# Nanobody design against a Pediococcus JAB domain-containing protein

The target is a JAB domain-containing protein from Pediococcus.

Target sequence: MHLHKIFYALIKNEVIYKQELFAGIISTMAVEPFQIIQTAVLVNTPRIIIAHNHPSGRFDEPSQNDITFTQNLNKILKMVGIELIDSIIVSPNSYYSLADNRLLSE

Starting nanobody, numbered sequentially along the chain: QVQLQESGGGLVQPGGSLRLSCSASGSTISGYRMGWYRQALGKQRELVANIGRNGVTNYIDSVKGRFTISRDNAKNMVYLQMNSLKPEDTAVYFCNALEIAGEGELILYDYWGQGTQVTVSS

Co-folded model of the target and the binder:
């Protein structure tokens, strides 16, 4: 079973841009912070949310790599004036919000 | 759909306090991340604080320690207690409700109040 990383952007209270980013079973080619930042700047959005699932599809809790990636991304986004609303791990019947668990910042 | 009404803004001297209220109608706020944003004249609207469905709060650095966001789901109210106010806090303050639906496809619903003016005179 192969699962996708999903990237979303918000402008003026609507989802204006949705990009599916594909990481497959081997996630070494996963989205880098630069790709997310580049997309957000090109879409000209002041606020973004990112979402992904795990390759196995059975875990909805973040790995340490997920946490570190999110916190580094949030730090960079703050510097350029873009709000990271949340990072969400999606499973078929639930989701895990990093914001709700105080994980967007150190 | 939820409708939001802010109140409690006004004119205050530096160092003073104000308490903003956001009354929600049309839907309960229990499923929403609630937030306060502000927009100073000539500037973009910026986050001030938000509070998740489970009560987890987040503040921008410039207000941390001075402002407190809270929610009362039973009364369908959100509050922003603003202490030690500074001229830099002068802005229109907006209440925000965000619903994130994650069943199969992520759907975002984002609602705003009309704003309440806070003026801190120097």
């Amino acid at each position: 079973m192969h699962l996708h990383k999903i990237f979303y952007a918000l402008i003026k209270n609507e989802v204006i841009y949705k990009q599916e980013l594909f990481a497959g079973i081997i996630s070494t080619m996963a989205v880098e912070p630069f790709q997310i930042i580049q997309t957000a700047v090109l879409v000209n959005t002041p606020r973004i949310i990112i979402a992904h699932n795990h390759p196995s599809g059975r875990f909805d809790e973040p790995s340490q790599n997920d946490i570190t990636f999110t916190q580094n991304l949030n730090k960079i986004l703050k510097m350029v004036g873009i709000e990271l609303i949340d990072s969400i791990i999606v499973s078929p019947n639930s989701y895990y919000s990093l914001a709700d668990n105080r994980l967007l910042s150190e | 759909q939820v409708q939001l009404q802010e109140s409690g803004g006004g004119l205050v001297q530096p160092g003073g306090s104000l308490r903003l209220s956001c009354s929600a109608s049309g839907s309960t706020i229990s499923g929403y991340r609630m937030g306060w944003y502000r927009q100073a004249l000539g500037k973009q609207r910026e986050l001030v604080a938000n509070i998740g469905r489970n009560g987890v709060t987040n503040y921008i650095d410039s207000v941390k320690g001075r402002f407190t966001i809270s929610r009362d789901n039973a009364k369908n109210m959100v509050y922003l207690q603003m202490n030690s106010l500074k001229p830099e806090d002068t802005a229109v303050y907006f209440c925000n409700a965000l619903e994130i639906a994650g069943e199969g496809e992520l759907i975002l619903y984002d609602y705003w109040g009309q704003g309440t003016q806070v003026t801190v005179s120097s």

All structures and binding effects here are computed, and only experiments could confirm them.

Variant 1. E103N and L108I alter CDR3, where E103 has no stable contact and L108 rests against target L10, V15 and I49. The pair is predicted to improve binding and becomes the baseline. N103 reaches target loop residues P92 and N93, while I108 keeps target I49 and adds I16. Binder I100 also gains a backbone hydrogen bond to target Y95. CDR3 may sit better overall, though neither replacement can be credited alone.

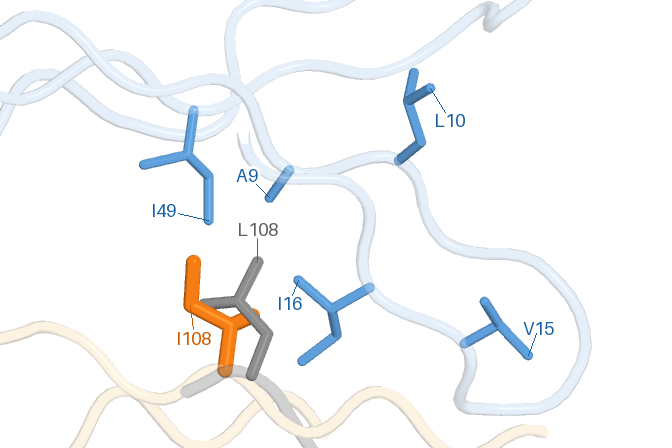
L108I beside target L10, V15, I16 and I49, with the old side chain gray, the new one orange and target residues blue. The close-ups each come from a single predicted structure, whose polar contacts are dashed; the text follows the consensus of the predictions, so the two can differ.

Variant 2. R53S in CDR2 joins N96S and I100T in CDR3. R53 hydrogen-bonds to target Y95 and forms a salt bridge with target D100, N96 grazes target R47, and I100 lies against target I88 and Y95. This is predicted to impair binding severely, so the baseline stays. No reliable bound arrangement emerges. Losing a charge pair while making a hydrophobic contact more polar is a plausible cause.

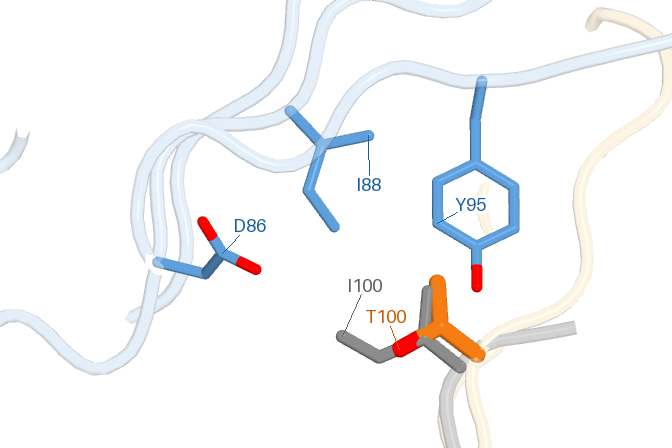
I100T with target D86, I88 and Y95.

Variant 3. E105D and L106E change CDR3 residues that form a salt bridge with target K18 and cover target I88 and V90, respectively. The variant is expected to reduce affinity and is dropped. D105 only brushes target Y8 and K18, and E106 only Y8. Aspartate may be too short for the bridge, and a carboxylate probably suits the hydrophobic strands poorly.

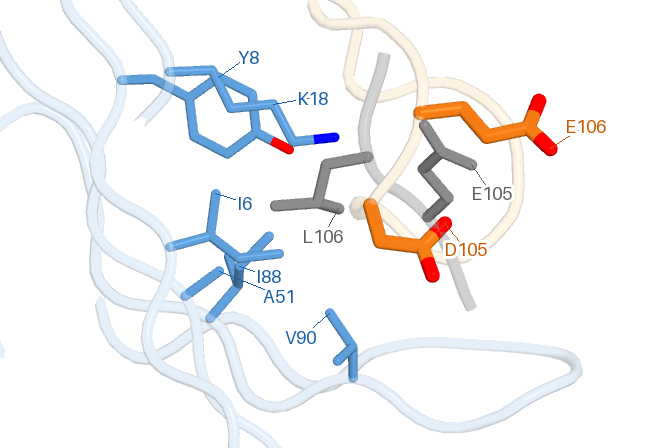
L106E and E105D with target Y8, K18, I88 and V90.

Variant 4. N58R in CDR2 accompanies G102R and I107Q in CDR3. N58 and I107 have no lasting contacts, and G102 just reaches target Y95. These replacements are predicted to stabilize the complex and form the new baseline. Binder R102 lies along target V90, N93 and S94 and hydrogen-bonds to the S91 backbone. R58 touches target L104 but approaches the like-charged K78, while Q107 stays unengaged. Filling the space at position 102 is a likely contributor.

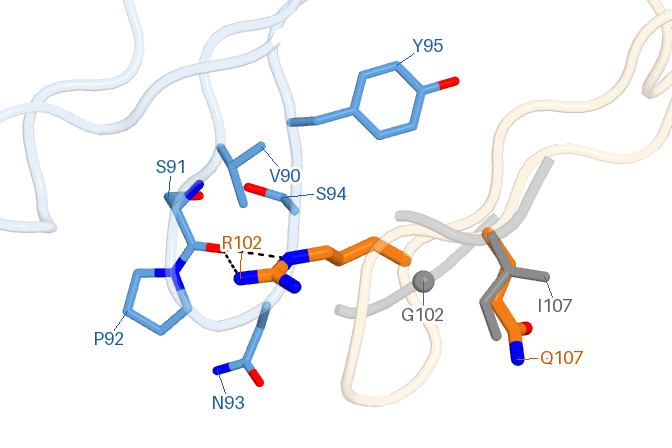
G102R and I107Q with target V90, S91, N93, S94 and Y95.

Variant 5. The replacements are N54K, R102I and I108M. N54 in CDR2 bonds to the target D100 backbone, binder R102 engages target V90, S91, N93 and S94, and I108 meets target Y8, L10, V15 and I49. Predicted binding is essentially unchanged, and the baseline is kept. K54 still touches target D100, I102 adds target Y95, and M108 contacts target A9 and I49. New packing may offset the hydrogen bonds lost at binder positions 54, 100 and 102.

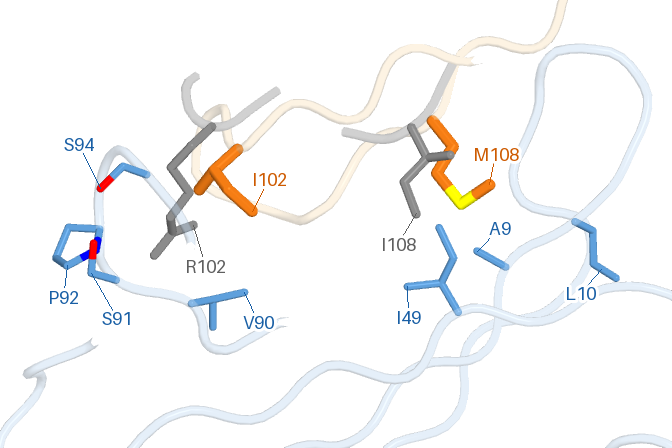
R102I and I108M with target A9, L10, I49, V90 and S94.

Variant 6. L98F, R102I and D110G all fall in CDR3. L98 skims target L10 and I85, binder R102 bonds to the target S91 backbone, and D110 forms a salt bridge with target R47. The set is predicted to diminish binding sharply and is discarded. F98 meets target I85 and I102 meets target N93, S94 and Y95, but target R47 loses both the bridge and its hydrogen bond from framework Y37. Since variant 5 tolerates R102I, suspicion falls on the missing aspartate or the bulkier F98.

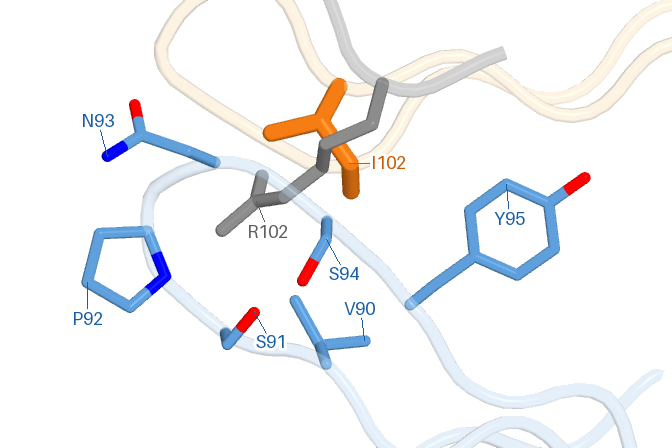
R102I with target V90, S91, N93, S94 and Y95.

Variant 7. R33T, V56P and I108H span all three CDRs. R33 in CDR1 forms salt bridges with target D86 and D100 and hydrogen-bonds to S97 and the I85 backbone. V56 in CDR2 leans on target R102, and I108 occupies the patch around target I49. A large loss of affinity is expected, leaving the baseline in place. The model cannot place this binder with confidence. Proline may distort CDR2, threonine lacks arginine's reach, and histidine may be too polar for the patch.

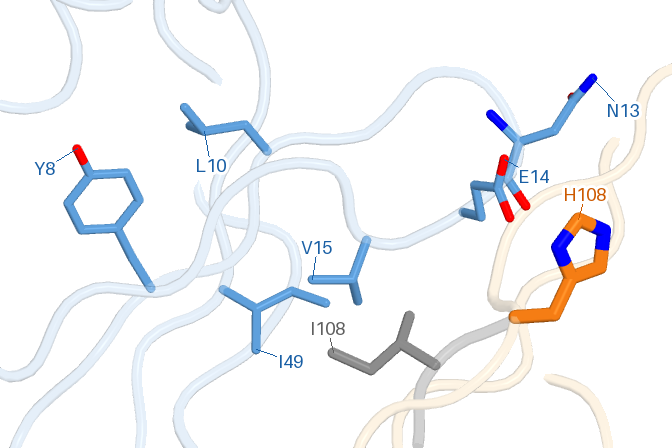
I108H with target Y8, L10, V15 and I49.

Variant 8. R33A, R58M and R102L remove the binder arginines facing target D86 and D100, target K78 and L104, and target V90 through S94, respectively. This is predicted to destabilize the complex greatly and is not kept. A33 and M58 find no lasting partner, while L102 touches target N93, S94 and Y95. Emptying position 33 may matter most, although shedding so much positive charge near target acids could also contribute.

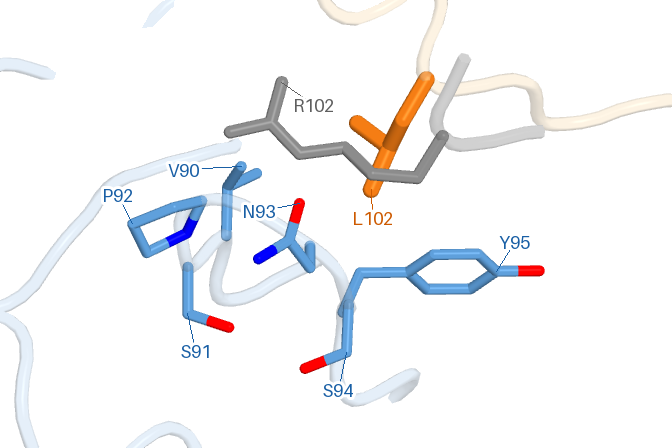
R102L with target V90, S91, N93, S94 and Y95.

Variant 9. R33Y replaces the arginine paired with target D86 and D100, and L98M replaces a leucine in light contact with target L10 and I85. The combination is predicted to impair binding, so the baseline holds. Y33 touches and hydrogen-bonds to target D86, and M98 meets target I49 and I85. These contacts apparently do not make up for losing a positive charge near the target aspartates.

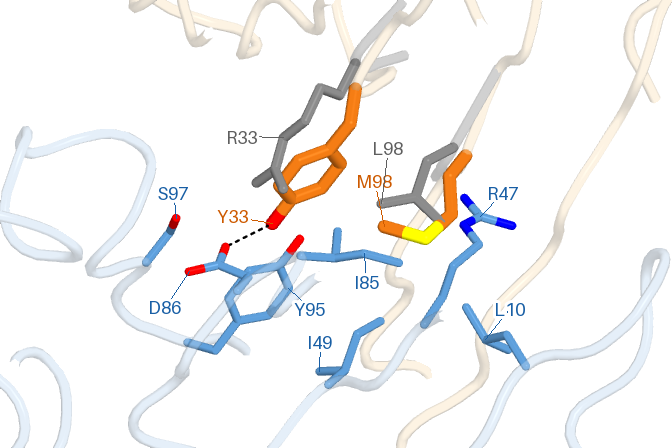
R33Y and L98M with target I49, I85, D86 and S97.

Variant 10. V56L, R58H and D110H change the residues touching target R102, L104 and R47, respectively. The variant is predicted to diminish binding strongly and is set aside. With no dependable complex to inspect, the cause is uncertain. Histidine cannot reproduce aspartate's salt bridge to target R47, and leucine may fit position 56 poorly.

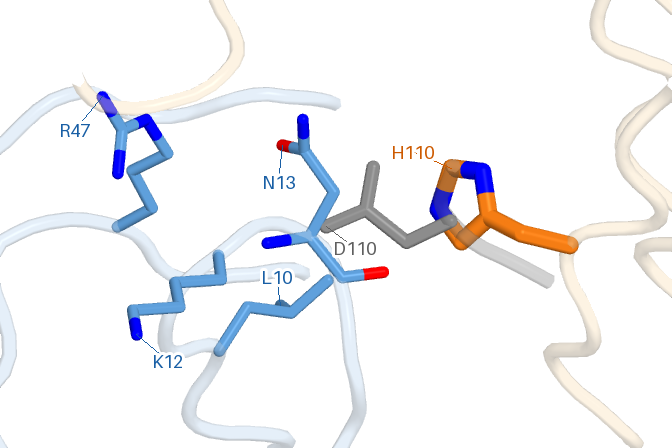
D110H with target L10, K12, N13 and R47.

Variant 11. R58K and R102K exchange arginine for lysine beside target K78 and L104 and beside target V90 through S94. Affinity is expected to stay about level, and the baseline is retained. K58 has no steady partner, while K102 touches target V90 and S94 and bonds to the S91 and P92 backbone. Lysine seems an adequate hydrogen-bond donor for this loop.

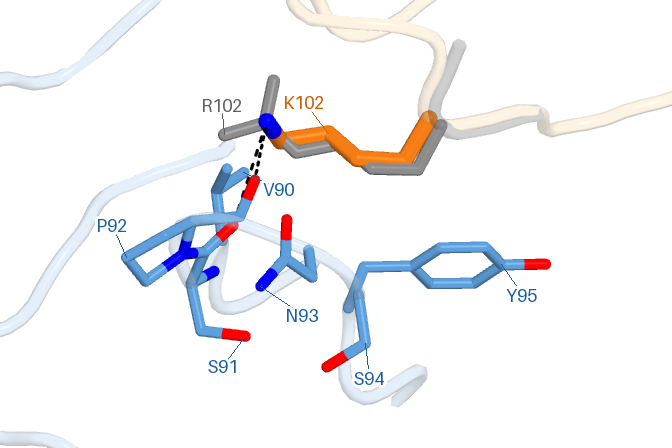
R102K with target V90, S91, P92 and S94.

Variant 12. R33K changes the residue bonded to target I85, D86, S97 and D100, and R102N the one lying along target V90 through S94. Together they are predicted to boost binding and become the baseline. N102 hydrogen-bonds to the backbone of target S91 and S94, which suggests that a compact amide fits well. K33 only rests against target I85, so the former salt bridges are not essential here. Binder R58 moves away from target K78 and bonds to the L84 backbone, and binder N96 bonds to target R47. The gain may be spread across these adjustments.

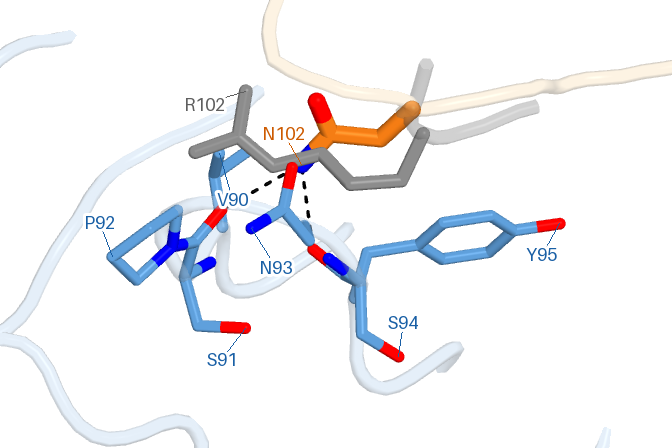
R102N with target S91, N93 and S94.

Variant 13. V56A shortens the side chain against target R102, and Y109P replaces a CDR3 residue that grazes target N13. This is predicted to destabilize the complex markedly and is not carried forward. No credible binding mode is found. Alanine offers less packing surface, and proline may bend CDR3 between the contacts at positions 108 and 110.

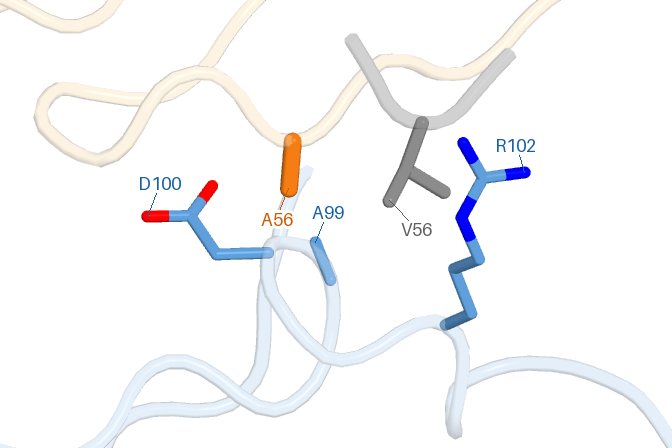
V56A with target A99, D100 and R102.

Variant 14. K33F, G52Y and D110T are tried together. K33 touches target I85, G52 in CDR2 brushes target D100, and D110 touches target N13 and pairs with R47. They are expected to reduce affinity, so the baseline remains. F33 lies against target D86, Y52 bonds to the target I85 backbone and meets A99, and T110 hardly reaches target R47. Losing complementary charges probably outweighs the added aromatic contacts.

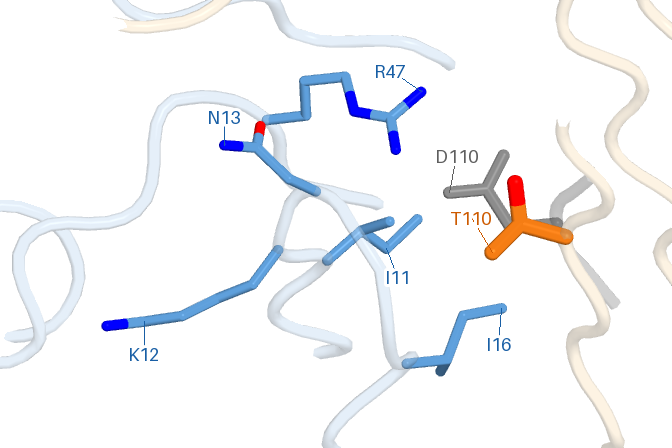
D110T with target K12, N13 and R47.

Variant 15. G52H and R53V alter neighbors in CDR2, where G52 lies near target D100 and R53 bonds to both D100 and Y95. The pair is predicted to impair binding and is dropped. H52 touches target A99 and hydrogen-bonds to D100, but V53 contacts nothing consistently. Histidine's bond appears insufficient to replace arginine's salt bridge and hydrogen bond.

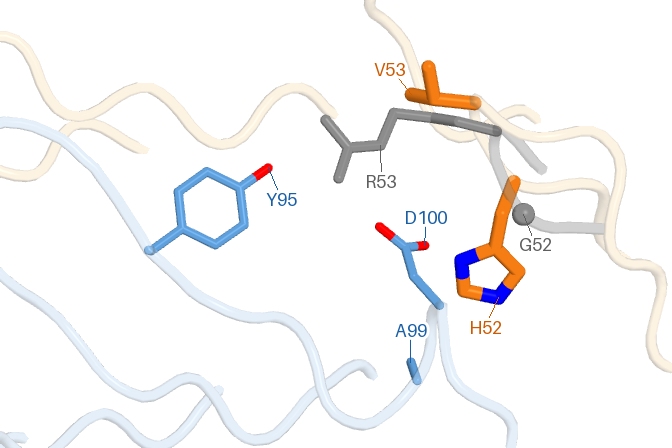
G52H and R53V with target Y95, A99 and D100.

Variant 16. R58K and N96W replace residues that hydrogen-bond to the target L84 and I85 backbone and to target R47, respectively. The complex is predicted to be about as stable as before, and the baseline stands. K58 only skims target N74 and L84, while W96 settles against target I85. Tryptophan's packing may compensate, or the lost bonds may contribute little.

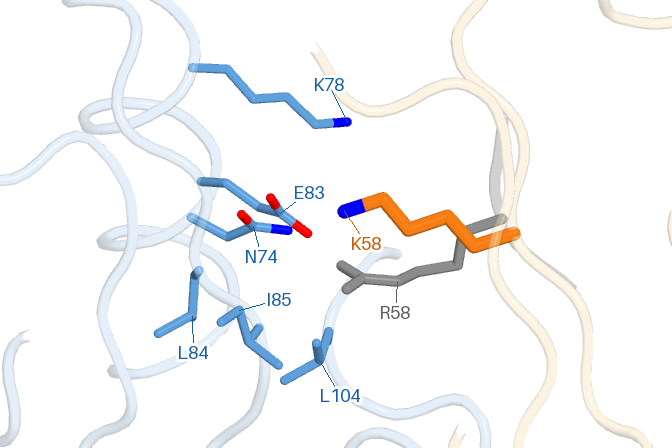
R58K with target N74, L84 and I85.

Variant 17. The replacements are V56F, N102D and D110N. V56 contacts target R102, N102 bonds to the target S91 and S94 backbone, and D110 pairs with target R47. They are predicted to diminish binding steeply and are not adopted. F56 still touches target R102, but D102 keeps only faint contact with the loop, and N110 bonds to the target N13 backbone in place of the salt bridge. Aspartate cannot donate hydrogen bonds as asparagine does, which probably compounds the lost charge pair.

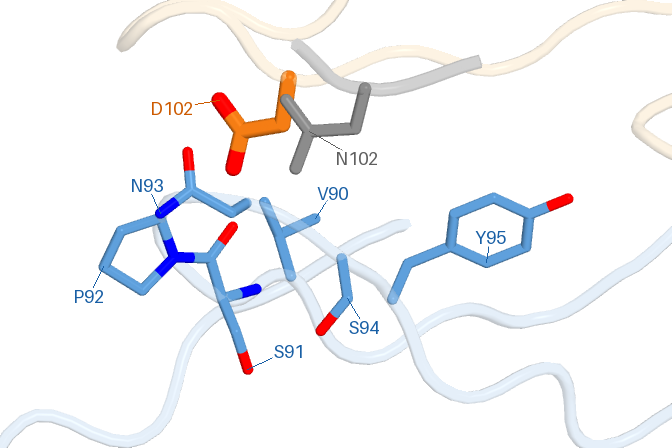
N102D with target S91, P92, N93 and S94.

Variant 12 is the best design, carrying R33K, N58R, G102N, E103N, I107Q and L108I relative to the start. It is predicted to improve binding greatly over the starting nanobody, with moderate confidence in the modelled interface.

Final sequence: QVQLQESGGGLVQPGGSLRLSCSASGSTISGYKMGWYRQALGKQRELVANIGRNGVTRYIDSVKGRFTISRDNAKNMVYLQMNSLKPEDTAVYFCNALEIANNGELQIYDYWGQGTQVTVSS

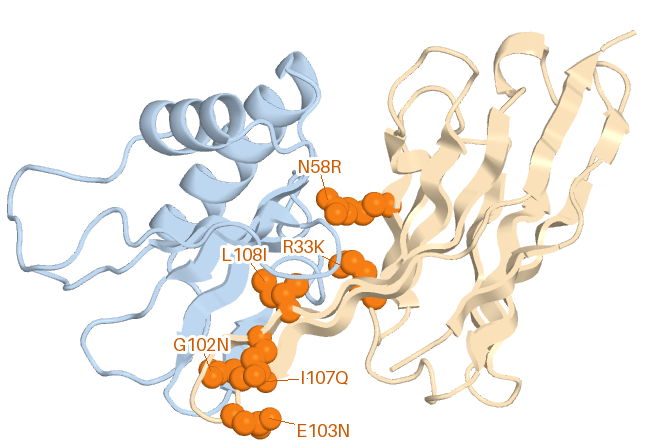
The final complex, with the target pale blue, the binder pale orange and side chains that differ from the start as orange spheres.

The predictions favor hydrophobic CDR3 residues at positions 98, 100, 106 and 108, covering target V15, I49, I85, I88 and Y95. Position 102 does best with asparagine bonding to the target S91 and S94 backbone, while arginine, lysine and isoleucine also appear workable. Around this core, the favored design places binder D110 and framework Y37 against target R47, R53 against target Y95 and D100, and V56 against target R102. Lysine or arginine is preferred at positions 33 and 58.

The predictions argue against acids at binder positions 102 and 106, polar residues at 100 and 108, small or aromatic residues at 33, and proline at 56 or 109. Every variant replacing binder R53, V56 or D110 is predicted to impair binding. Because replacements always come in groups, these preferences remain inferences, best supported where several variants agree.